# Reshaping an antibody interface with ribosomal protein eL18

The antibody covered a patch of loops, short strands and a helix end on the large ribosomal subunit protein eL18 from Candidatus Marsarchaeota group 2. This surface mixed charged and polar side chains with scattered nonpolar ones and several glycines. Every structure and binding effect described here was computed, and none was measured.

Target sequence: MRRTGPTNIWLRLLASRLIKYSNIYKCKVWRRIATDLLKPSRQRVAVNLSLIERSTAGGLTVIVPGSVLGSGQLSKPVKIAAYRFSATAKRKIIEAGGQALTLDELLEQNPKGKGVIILR

The binder was an antibody Fv, made of the variable domains of a heavy chain (HC) and a light chain (LC).

Starting design: VH: QVQLVQSGAEVKKPGASVKVSCKASGYTFTSNRVHWVRQAPGQGLEWMGYINLSEGPTKYHQNFKDRVTMTRDTSISTAYMELSRLRSDDTAVYYCARYAQASGGTYGQRYWGQGTTVTVSS VL: DIVMSQSPSSLSASVGDRVTITCKSSQSITDSKGGNHYLAWYQQKPGKSPKLLIYWGKLRVSGVPDRFSGSGSGTDFTLTISSLQPEDFATYYCQQFYSDWTFGQGTKLEIK

Backbone model:
Amino acid sequence: MRRTGPTNIWLRLLASRLIKYSNIYKCKVWRRIATDLLKPSRQRVAVNLSLIERSTAGGLTVIVPGSVLGSGQLSKPVKIAAYRFSATAKRKIIEAGGQALTLDELLEQNPKGKGVIILR
Amino acid sequence: QVQLVQSGAEVKKPGASVKVSCKASGYTFTSNRVHWVRQAPGQGLEWMGYINLSEGPTKYHQNFKDRVTMTRDTSISTAYMELSRLRSDDTAVYYCARYAQASGGTYGQRYWGQGTTVTVSS
Amino acid sequence: DIVMSQSPSSLSASVGDRVTITCKSSQSITDSKGGNHYLAWYQQKPGKSPKLLIYWGKLRVSGVPDRFSGSGSGTDFTLTISSLQPEDFATYYCQQFYSDWTFGQGTKLEIK
Repeated sequence: MRRTGPTNIWLRLLASRLIKYSNIYKCKVWRRIATDLLKPSRQRVAVNLSLIERSTAGGLTVIVPGSVLGSGQLSKPVKIAAYRFSATAKRKIIEAGGQALTLDELLEQNPKGKGVIILR
Repeated sequence: QVQLVQSGAEVKKPGASVKVSCKASGYTFTSNRVHWVRQAPGQGLEWMGYINLSEGPTKYHQNFKDRVTMTRDTSISTAYMELSRLRSDDTAVYYCARYAQASGGTYGQRYWGQGTTVTVSS
Repeated sequence: DIVMSQSPSSLSASVGDRVTITCKSSQSITDSKGGNHYLAWYQQKPGKSPKLLIYWGKLRVSGVPDRFSGSGSGTDFTLTISSLQPEDFATYYCQQFYSDWTFGQGTKLEIK
């Protein structure tokens, strides 16, 4: 396994930005996500849409500190932010009228971390 | 980019049926859900329901569920909306709308067909 | 159905004016934690299909000019055009997507 290249720097920059927002807005959620993202890649989470469907109540924004995979379906629009989306997952989120965000985009939209749930 | 091309204008008598098509083209990505919305002359937009082009449920608005049938042909990325037992107040422009992922985008844009004018007159 | 009520129904304005259009829903279309607003704004010109301007209450869709902004929460929402341009004369619709789709009746924006 090689640990090199721009991918590591982009991940570290994202994690640093999350920690900064956590400190500014007193929101532990961002620090928790940063911690999860900095884990070795083999330990990063992958969450299927079926888990998201079972877990989404009240319209909360779902944060996956890893990958969102396309197994299952969504019955409602859900705003989901993640490090990565499979092509199938992204299509199904959009099919339901939801939104698939990068974590940077989520930070810009919701810097105070209101109305979020982290799924692993 | 996604283009939604609808079938041409229709003139119908009361009691007849109309079937409007909506074909998606131009992409390797397609929205799986096609919404149908109509607009009577001088009026606002009225949602009729949606159908999924691949998997997932179809849903009809209560005002239309007894008269509307939405179908699809996934091999040609085409959705159909059929409205039966037409009345003069069904005269409207009928639109299809789909969520489609823009290349590199993180949210679905809503693309609308050009509209199909359906005129119901005796 | 969630009923969407727009006001005003029509409005005359000049190029350069600041314009506001309001939209009220019959029940809250904001999630219980106040983070997500299930509201969209559309522009429609005569003979044309609706064009999405604002999604999720305040998110400007790619390609939509900065002068368009959305605000509000719960049941009360506003579309603002900060400096009206000639191409902005159109009919504007709000739409909820919390439960199915429901549109407001429209606001026609005309040249004074």

Residues are numbered sequentially along each chain, without an antibody numbering scheme. At the start, the HC met the target around Ile94, Glu95, Gly97 and Gln99, while the LC spread over target residues including Gly59, Pro77, Lys79 and Gln99. Each variant was made from the best design so far, called the parent, and compared with it.

## LC Tyr55His and LC Trp56Asn

This variant's predicted affinity sank far below the parent's. LC Tyr55 had hydrogen-bonded to the backbone of target Gly97. LC Trp56 had rested against target Pro77, Lys79, Gly98 and Gln99, and also hydrogen-bonded to that glutamine. The variant could not be placed reliably on the target. Losing the broad tryptophan ring was a plausible cause, though the shorter histidine may also have missed the backbone bond.

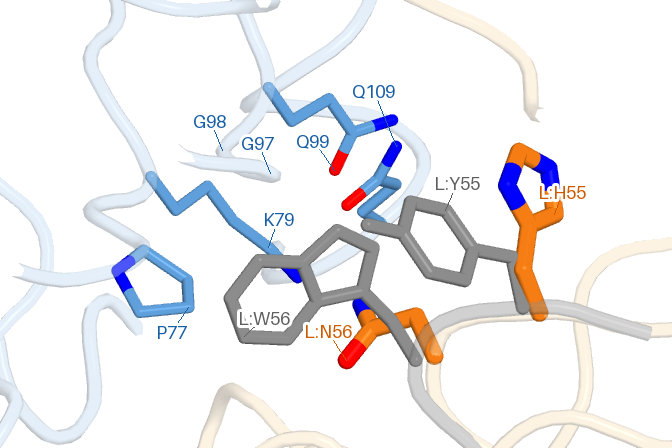
LC Tyr55His and LC Trp56Asn are laid onto the parent's pose near target Pro77, Lys79, Gly97 and Gln99, with old side chains gray, new ones orange and target residues blue. The close-ups each come from a single predicted structure, whose polar contacts are dashed; some don't hold up in repeat predictions, and the text doesn't count them.

## HC Asn32Asp and LC Phe97Met

According to the structural model, these replacements greatly decreased binding. HC Asn32 had only grazed target Arg91 and Glu95, while LC Phe97 had lain against target Pro77. No dependable pose emerged for the variant. Aspartate may have been repelled by target Glu95, and flexible methionine may have been a poor substitute for an aromatic face against proline.

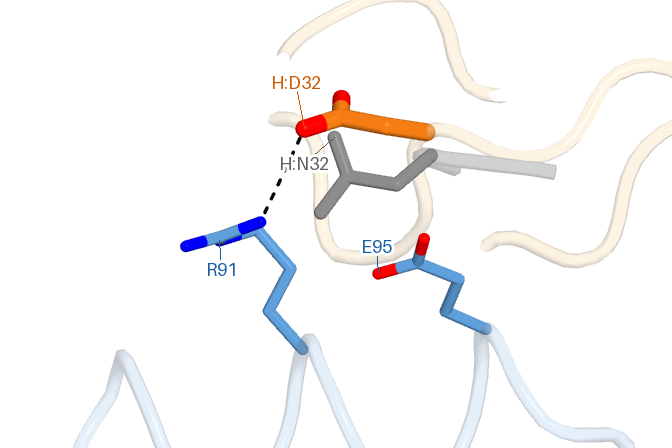
HC Asn32Asp is shown beside target Arg91 and Glu95.

## HC Gln101Ser and HC Gly108Arg

The computed binding call for this pair was a loss. HC Gln101 had leaned on target Ile94, and HC Gly108 had brushed target Ile94 and Gly98. The new contacts were uncertain. Serine may have been too short to reach the isoleucine, or arginine too bulky for a place that had held no side chain.

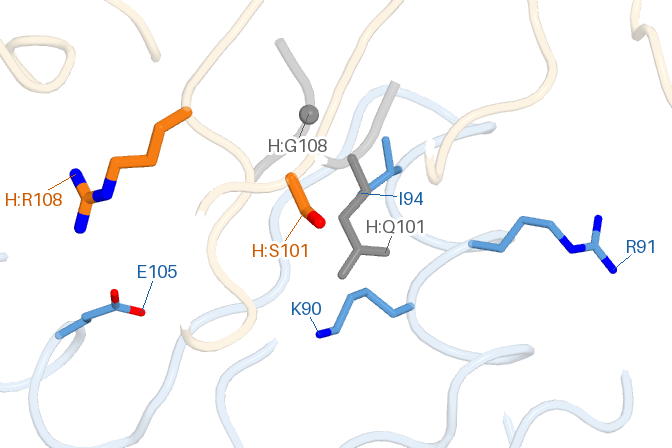
HC Gln101Ser and HC Gly108Arg are shown with target Lys90, Arg91, Ile94 and Glu105.

## HC Glu55Ile and LC Leu59Phe

The sequence containing these replacements was predicted to bind far more loosely. HC Glu55 had made no lasting contact with the target, and LC Leu59 had touched target Gln109. The variant had no trustworthy pose, and those sparse earlier contacts did not explain so large a loss.

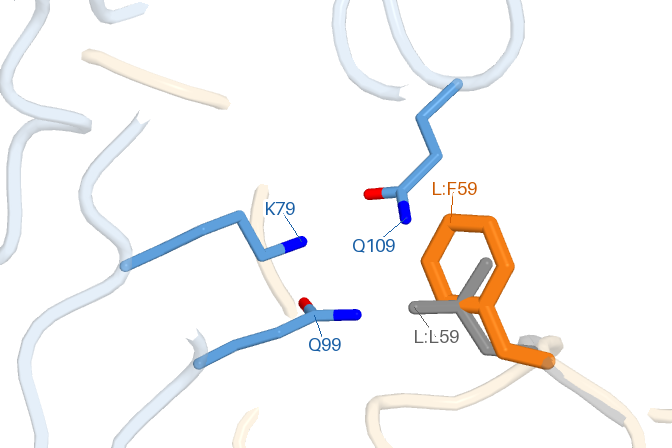
LC Leu59Phe is laid onto the parent's pose near target Lys79, Gln99 and Gln109.

## HC Tyr107Asp and LC Asn36Thr

This pair sharply weakened the modelled affinity. HC Tyr107 had rested on target Gln99. LC Asn36 had hydrogen-bonded to target Thr61, Lys79 and the backbone of Gly59, a role suited to an amide that both donates and accepts hydrogen bonds. The variant's placement was unresolved, but a shorter, branched threonine would probably struggle to keep that network.

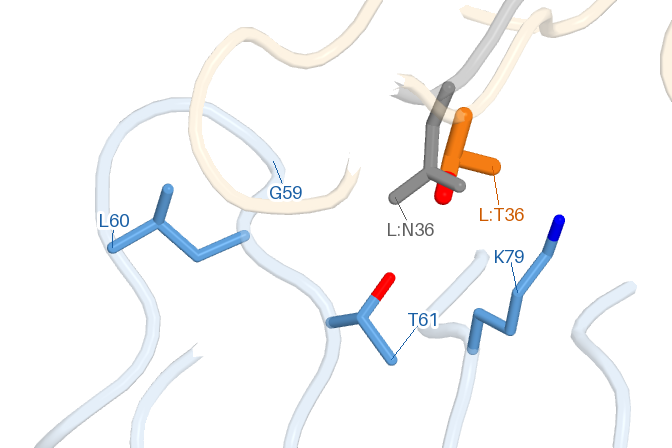
LC Asn36Thr is laid onto the parent's pose among target Gly59, Leu60, Thr61 and Lys79.

## HC Glu55Lys and HC Thr106Gln

This variant's affinity was expected to fall below the parent's. HC Glu55 had lacked a steady partner, and HC Thr106 had only skimmed target Gln99 and Ala100. Reversing a negative charge could be unfavorable against such a lysine- and arginine-rich target, but without a reliable pose the cause stayed open.

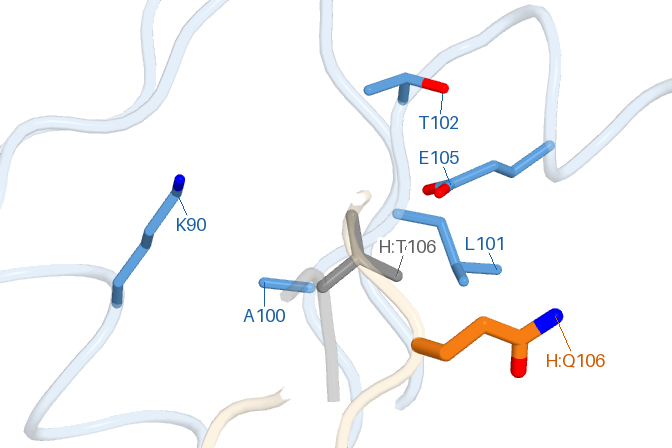
HC Thr106Gln is shown near target Lys90, Ala100, Leu101 and Thr102.

## HC Asn32His and HC Glu55Trp

In the structural model, these replacements decreased binding steeply. HC Asn32 had sat at the fringe of target Arg91 and Glu95, and HC Glu55 had held no stable contact. Both positions gained larger, ring-bearing side chains, and no convincing complex resulted. Crowding was a possible cause at either site.

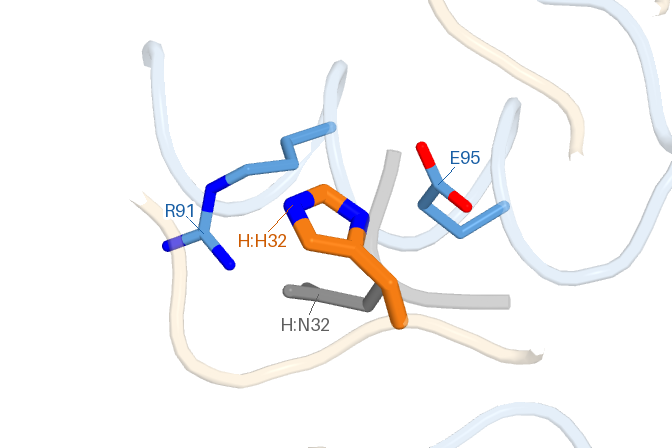
HC Asn32His is shown next to target Arg91 and Glu95.

## HC Asn32Gly

The predicted binding call for HC Asn32Gly was a gain, and this variant became the parent. The asparagine had lightly touched target Arg91 and Glu95, and the glycine only grazed Glu95. The new contacts came from its neighbors: HC Ser31 hydrogen-bonded to target Arg91 and Glu95, and HC Arg33 to the backbone of target Ser75.

Removing the side chain probably gave the loop room or flexibility to settle against the target helix. That reading also fitted the losses of the pairs containing aspartate or histidine here. A replacement can therefore matter through what it lets its neighbors do.

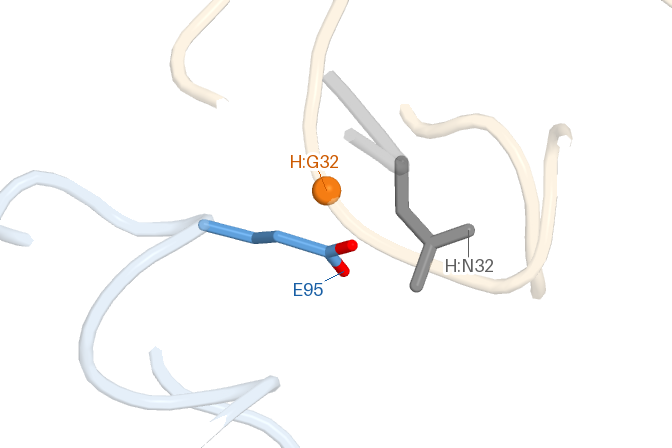
HC Asn32Gly is shown near target Glu95, with the old binder laid onto the new pose.

## HC Gln101Leu

The sequence containing HC Gln101Leu was predicted to bind about as tightly as the parent, which was kept. Leucine preserved the contact with target Ile94 and reached target Lys90, while LC Leu59 came against target Gln109. However, the parent's backbone-to-backbone hydrogen bond between HC Thr106 and target Ala100 disappeared. The added packing and the lost bond may have cancelled out.

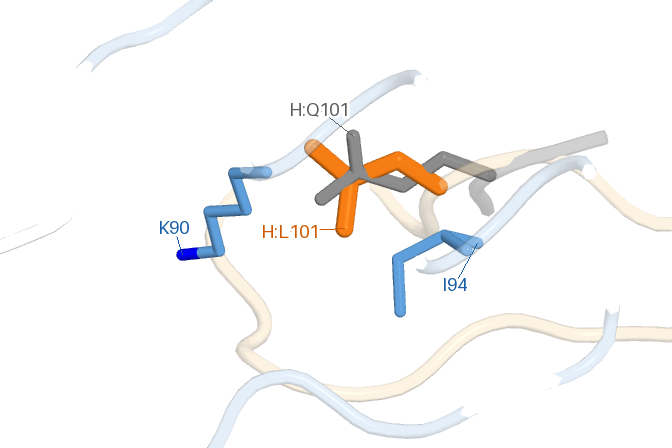
HC Gln101Leu is shown with target Lys90 and Ile94.

## HC Gly32Arg and HC Thr106Leu

These replacements weakened the computed affinity. Where glycine had skimmed target Glu95, HC Arg32 pressed against target Arg91, bringing like charges together. HC Leu106 kept the backbone bond to target Ala100 and added packing there and on target Lys90, Leu101 and Thr102.

Elsewhere, HC Arg33 gained contact with target Glu95, and LC Tyr38 with target Pro77. Yet hydrogen bonds were lost from HC Ser31 to target Glu95, HC Arg33 to target Ser75, and HC Ser54 to target Gln73. Bulk and repulsion at HC position 32 plausibly outweighed the new contacts, although the pair did not isolate that effect.

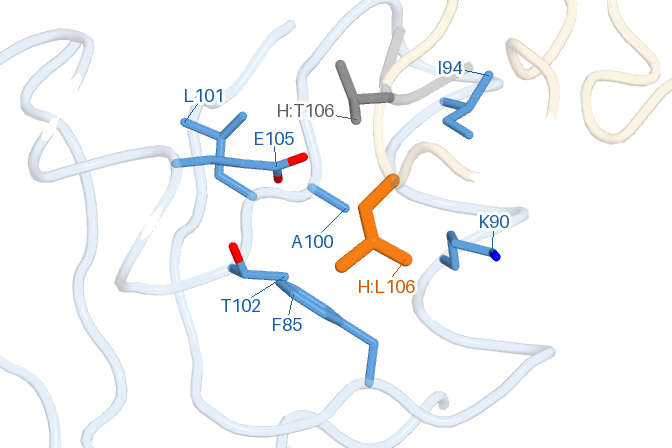
HC Thr106Leu is shown among target Lys90, Ala100, Leu101 and Thr102.

## HC Tyr107Ile and LC Leu59Thr

This variant's predicted affinity stayed roughly level with the parent's, so neither replacement was carried forward. HC Tyr107 had only brushed target Ile94, Gly98 and Gln99 in this parent, and isoleucine settled against Gln99. LC Leu59 had faintly touched the same glutamine, while threonine made no steady contact. Both positions appeared peripheral.

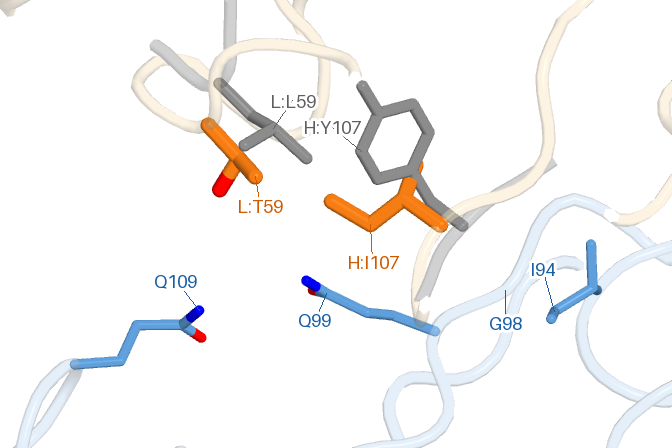
HC Tyr107Ile and LC Leu59Thr are shown with target Ile94, Gly98, Gln99 and Gln109.

## HC Arg98Tyr and LC Asn36Asp

According to the structural model, this pair severely decreased binding. In the parent, HC Arg98 formed a salt bridge with target Glu95, and LC Asn36 bonded to target Gly59, Thr61 and Lys79. The variant gave no reliable pose, but chemistry suggested a cost on each chain. Neutral tyrosine could not preserve the salt bridge, and aspartate's side chain could not donate a hydrogen bond to a backbone carbonyl.

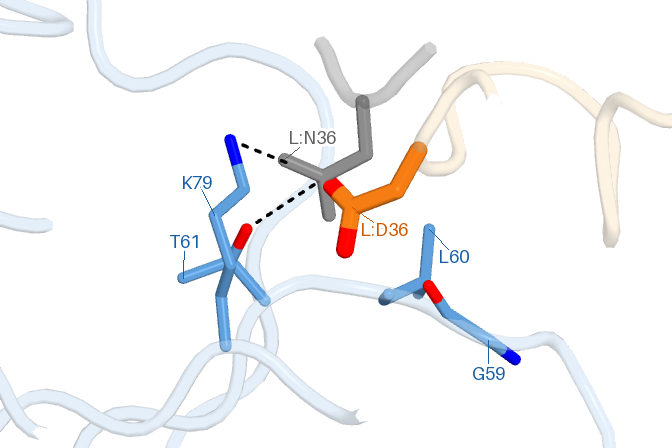
LC Asn36Asp is shown among target Gly59, Leu60, Thr61 and Lys79.

## HC Arg33Leu and HC Gln101Pro

The computed binding call for these replacements was essentially no change, and the parent stayed. HC Leu33 still lay against target Ser75 but lacked arginine's hydrogen bond to its backbone. HC Pro101 kept the contact with target Ile94, and HC Ser54 gained packing against target Gln73. Nonpolar contact seemed sufficient at both replaced positions.

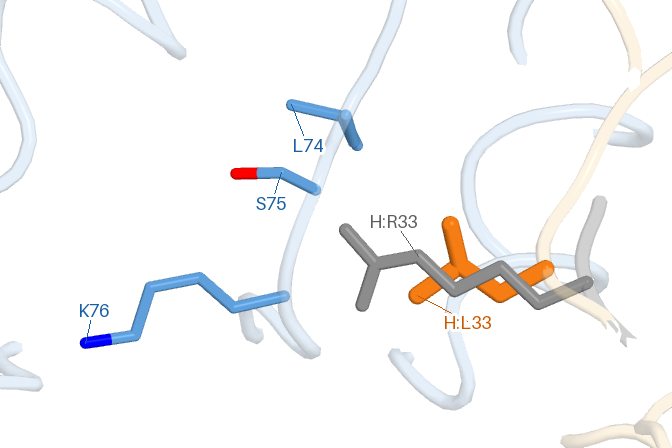
HC Arg33Leu is shown beside target Leu74, Ser75 and Lys76.

## HC Tyr50Arg and HC Tyr99Phe

The sequence containing this pair bound with about the same predicted tightness and was not adopted. Neither side chain at HC position 50 held on to the target. HC Tyr99 had covered target Glu95, Ala96 and Gly97, whereas phenylalanine covered Ile94 and Gly97. HC Thr28 took over from HC Ser31 in bonding to target Arg91, and HC Thr106 lost its backbone bond to target Ala100. The tyrosine hydroxyl at HC position 99 appeared dispensable.

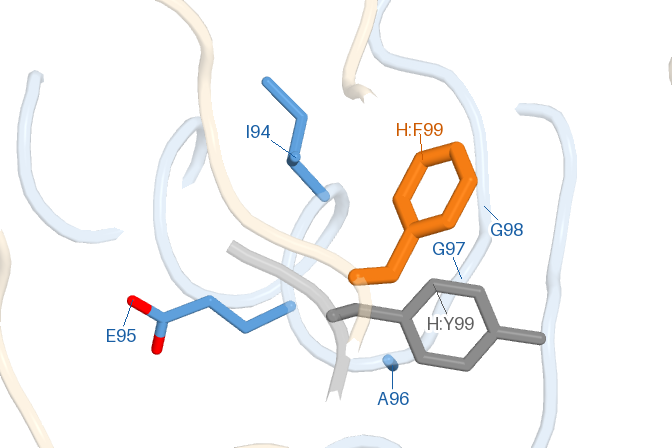
HC Tyr99Phe is shown along target Ile94, Glu95, Ala96 and Gly97.

## HC Tyr107His

HC Tyr107His left the modelled affinity about where it was, and the parent was retained. Tyrosine's light contact with target Ile94, Gly98 and Gln99 shrank to a graze of Ile94, and the bond from HC Thr106 to target Ala100 was again lost. Tolerance of both histidine and isoleucine hinted that LC Asn36Thr had driven the earlier loss alongside HC Tyr107Asp, though aspartate's charge could also have hurt.

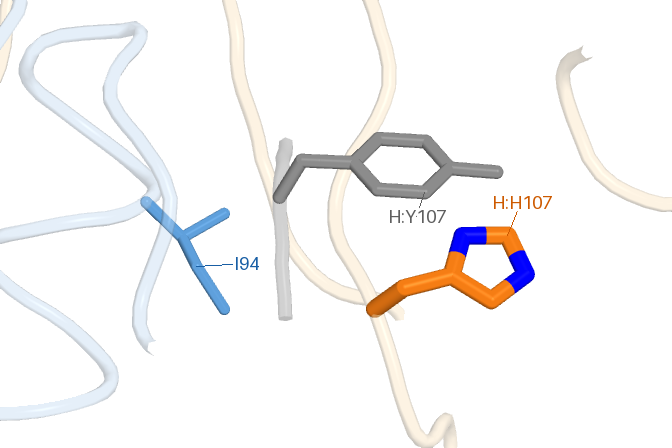
HC Tyr107His is shown near target Ile94, with the old binder laid onto the new pose.

## HC Phe29Ser and LC Gly35Ile

This variant's predicted affinity rose above the parent's, and both replacements were carried forward. HC Phe29 had made no stable target contact, but serine hydrogen-bonded to target Arg91 and Glu95. A hydroxyl suits that pair because it can accept from arginine and donate to glutamate.

LC Gly35 had scarcely reached target Lys114, while isoleucine packed against it, presumably along its hydrocarbon stem. LC Tyr38 also gained contact with target Pro77, and LC Trp56 lost contact with target Lys79. Either replacement, or both, could have produced the gain.

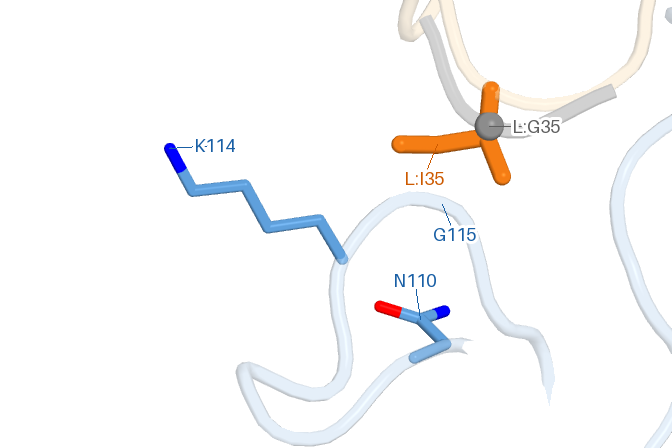
LC Gly35Ile is shown with target Asn110, Lys114 and Gly115.

## HC Arg33Leu and HC Asn52Gln

In the structural model, these replacements increased binding, and both were kept. HC Leu33 again rested on target Ser75 without arginine's hydrogen bond. HC Asn52 had lacked a steady partner, but the longer glutamine reached target Gln73. HC Gln101 gained packing on target Arg91, while LC Asn36 and LC Tyr38 lost theirs on target Lys79 and Pro77, respectively.

HC Arg33Leu had earlier been part of a neutral pair, so glutamine's extra reach was a tempting explanation. The parent and the partner replacement had both differed, however, so the credit could not be assigned.

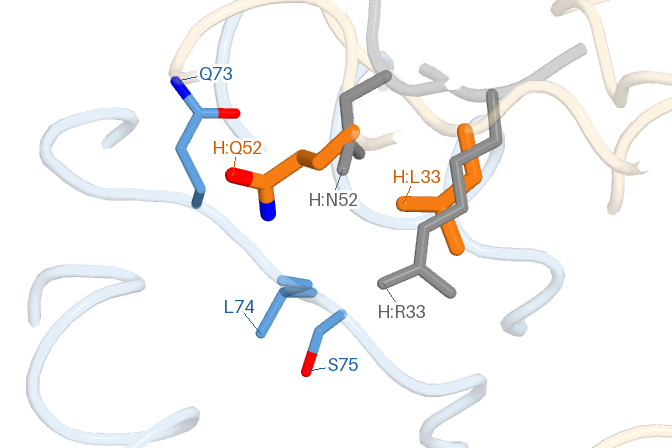
HC Arg33Leu and HC Asn52Gln are shown beside target Gln73, Leu74 and Ser75.

## The resulting design

The best design combined HC Phe29Ser, HC Asn32Gly, HC Arg33Leu, HC Asn52Gln and LC Gly35Ile. It was predicted to bind far better than the starting design, and its interface was modelled with confidence.

Final design: VH: QVQLVQSGAEVKKPGASVKVSCKASGYTSTSGLVHWVRQAPGQGLEWMGYIQLSEGPTKYHQNFKDRVTMTRDTSISTAYMELSRLRSDDTAVYYCARYAQASGGTYGQRYWGQGTTVTVSS VL: DIVMSQSPSSLSASVGDRVTITCKSSQSITDSKGINHYLAWYQQKPGKSPKLLIYWGKLRVSGVPDRFSGSGSGTDFTLTISSLQPEDFATYYCQQFYSDWTFGQGTKLEIK

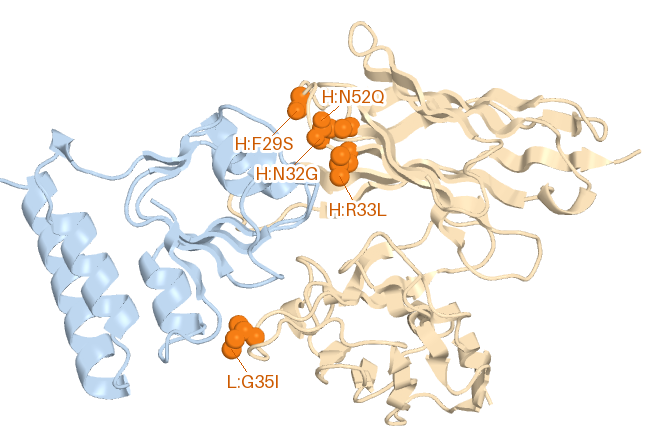
The whole final complex is shown with the target pale blue, the binder pale orange and the side chains that differ from the start as orange spheres.

## What this target wants from a binder

The predictions favored polar partners for target Arg91 and Glu95. Small hydroxyls at HC Ser29 and HC Ser31 bonded to both, while HC Tyr27 offered the glutamate a hydrogen bond and HC Arg98 a positive charge. Glycine at HC position 32, the only gain isolated by a single replacement, seemed to make room for this arrangement.

On the LC, the favored designs kept the amide of Asn36 for target Gly59, Thr61 and Lys79. They also kept aromatic rings at LC positions 55, 56 and 97 over target Gly97, Gln99 and Pro77. Nonpolar side chains at LC position 35 and HC position 33, and glutamine at HC position 52, belonged to pairs that improved predicted binding. HC positions 99, 101 and 107 tolerated some variation without benefit.

The predictions disfavored variants that put bulk or charge at HC position 32, replaced LC Asn36 or HC Arg98, or gave up those LC aromatic residues. Variants altering HC Glu55, HC Thr106 or HC Gly108 also fared poorly, for less clear reasons. Because all these losses came from paired replacements, each warning remained tentative. Overall, the predictions favored preserving the polar anchors and aromatic contacts while keeping side chains small at HC positions 29, 31 and 32, beside the target's charged helix.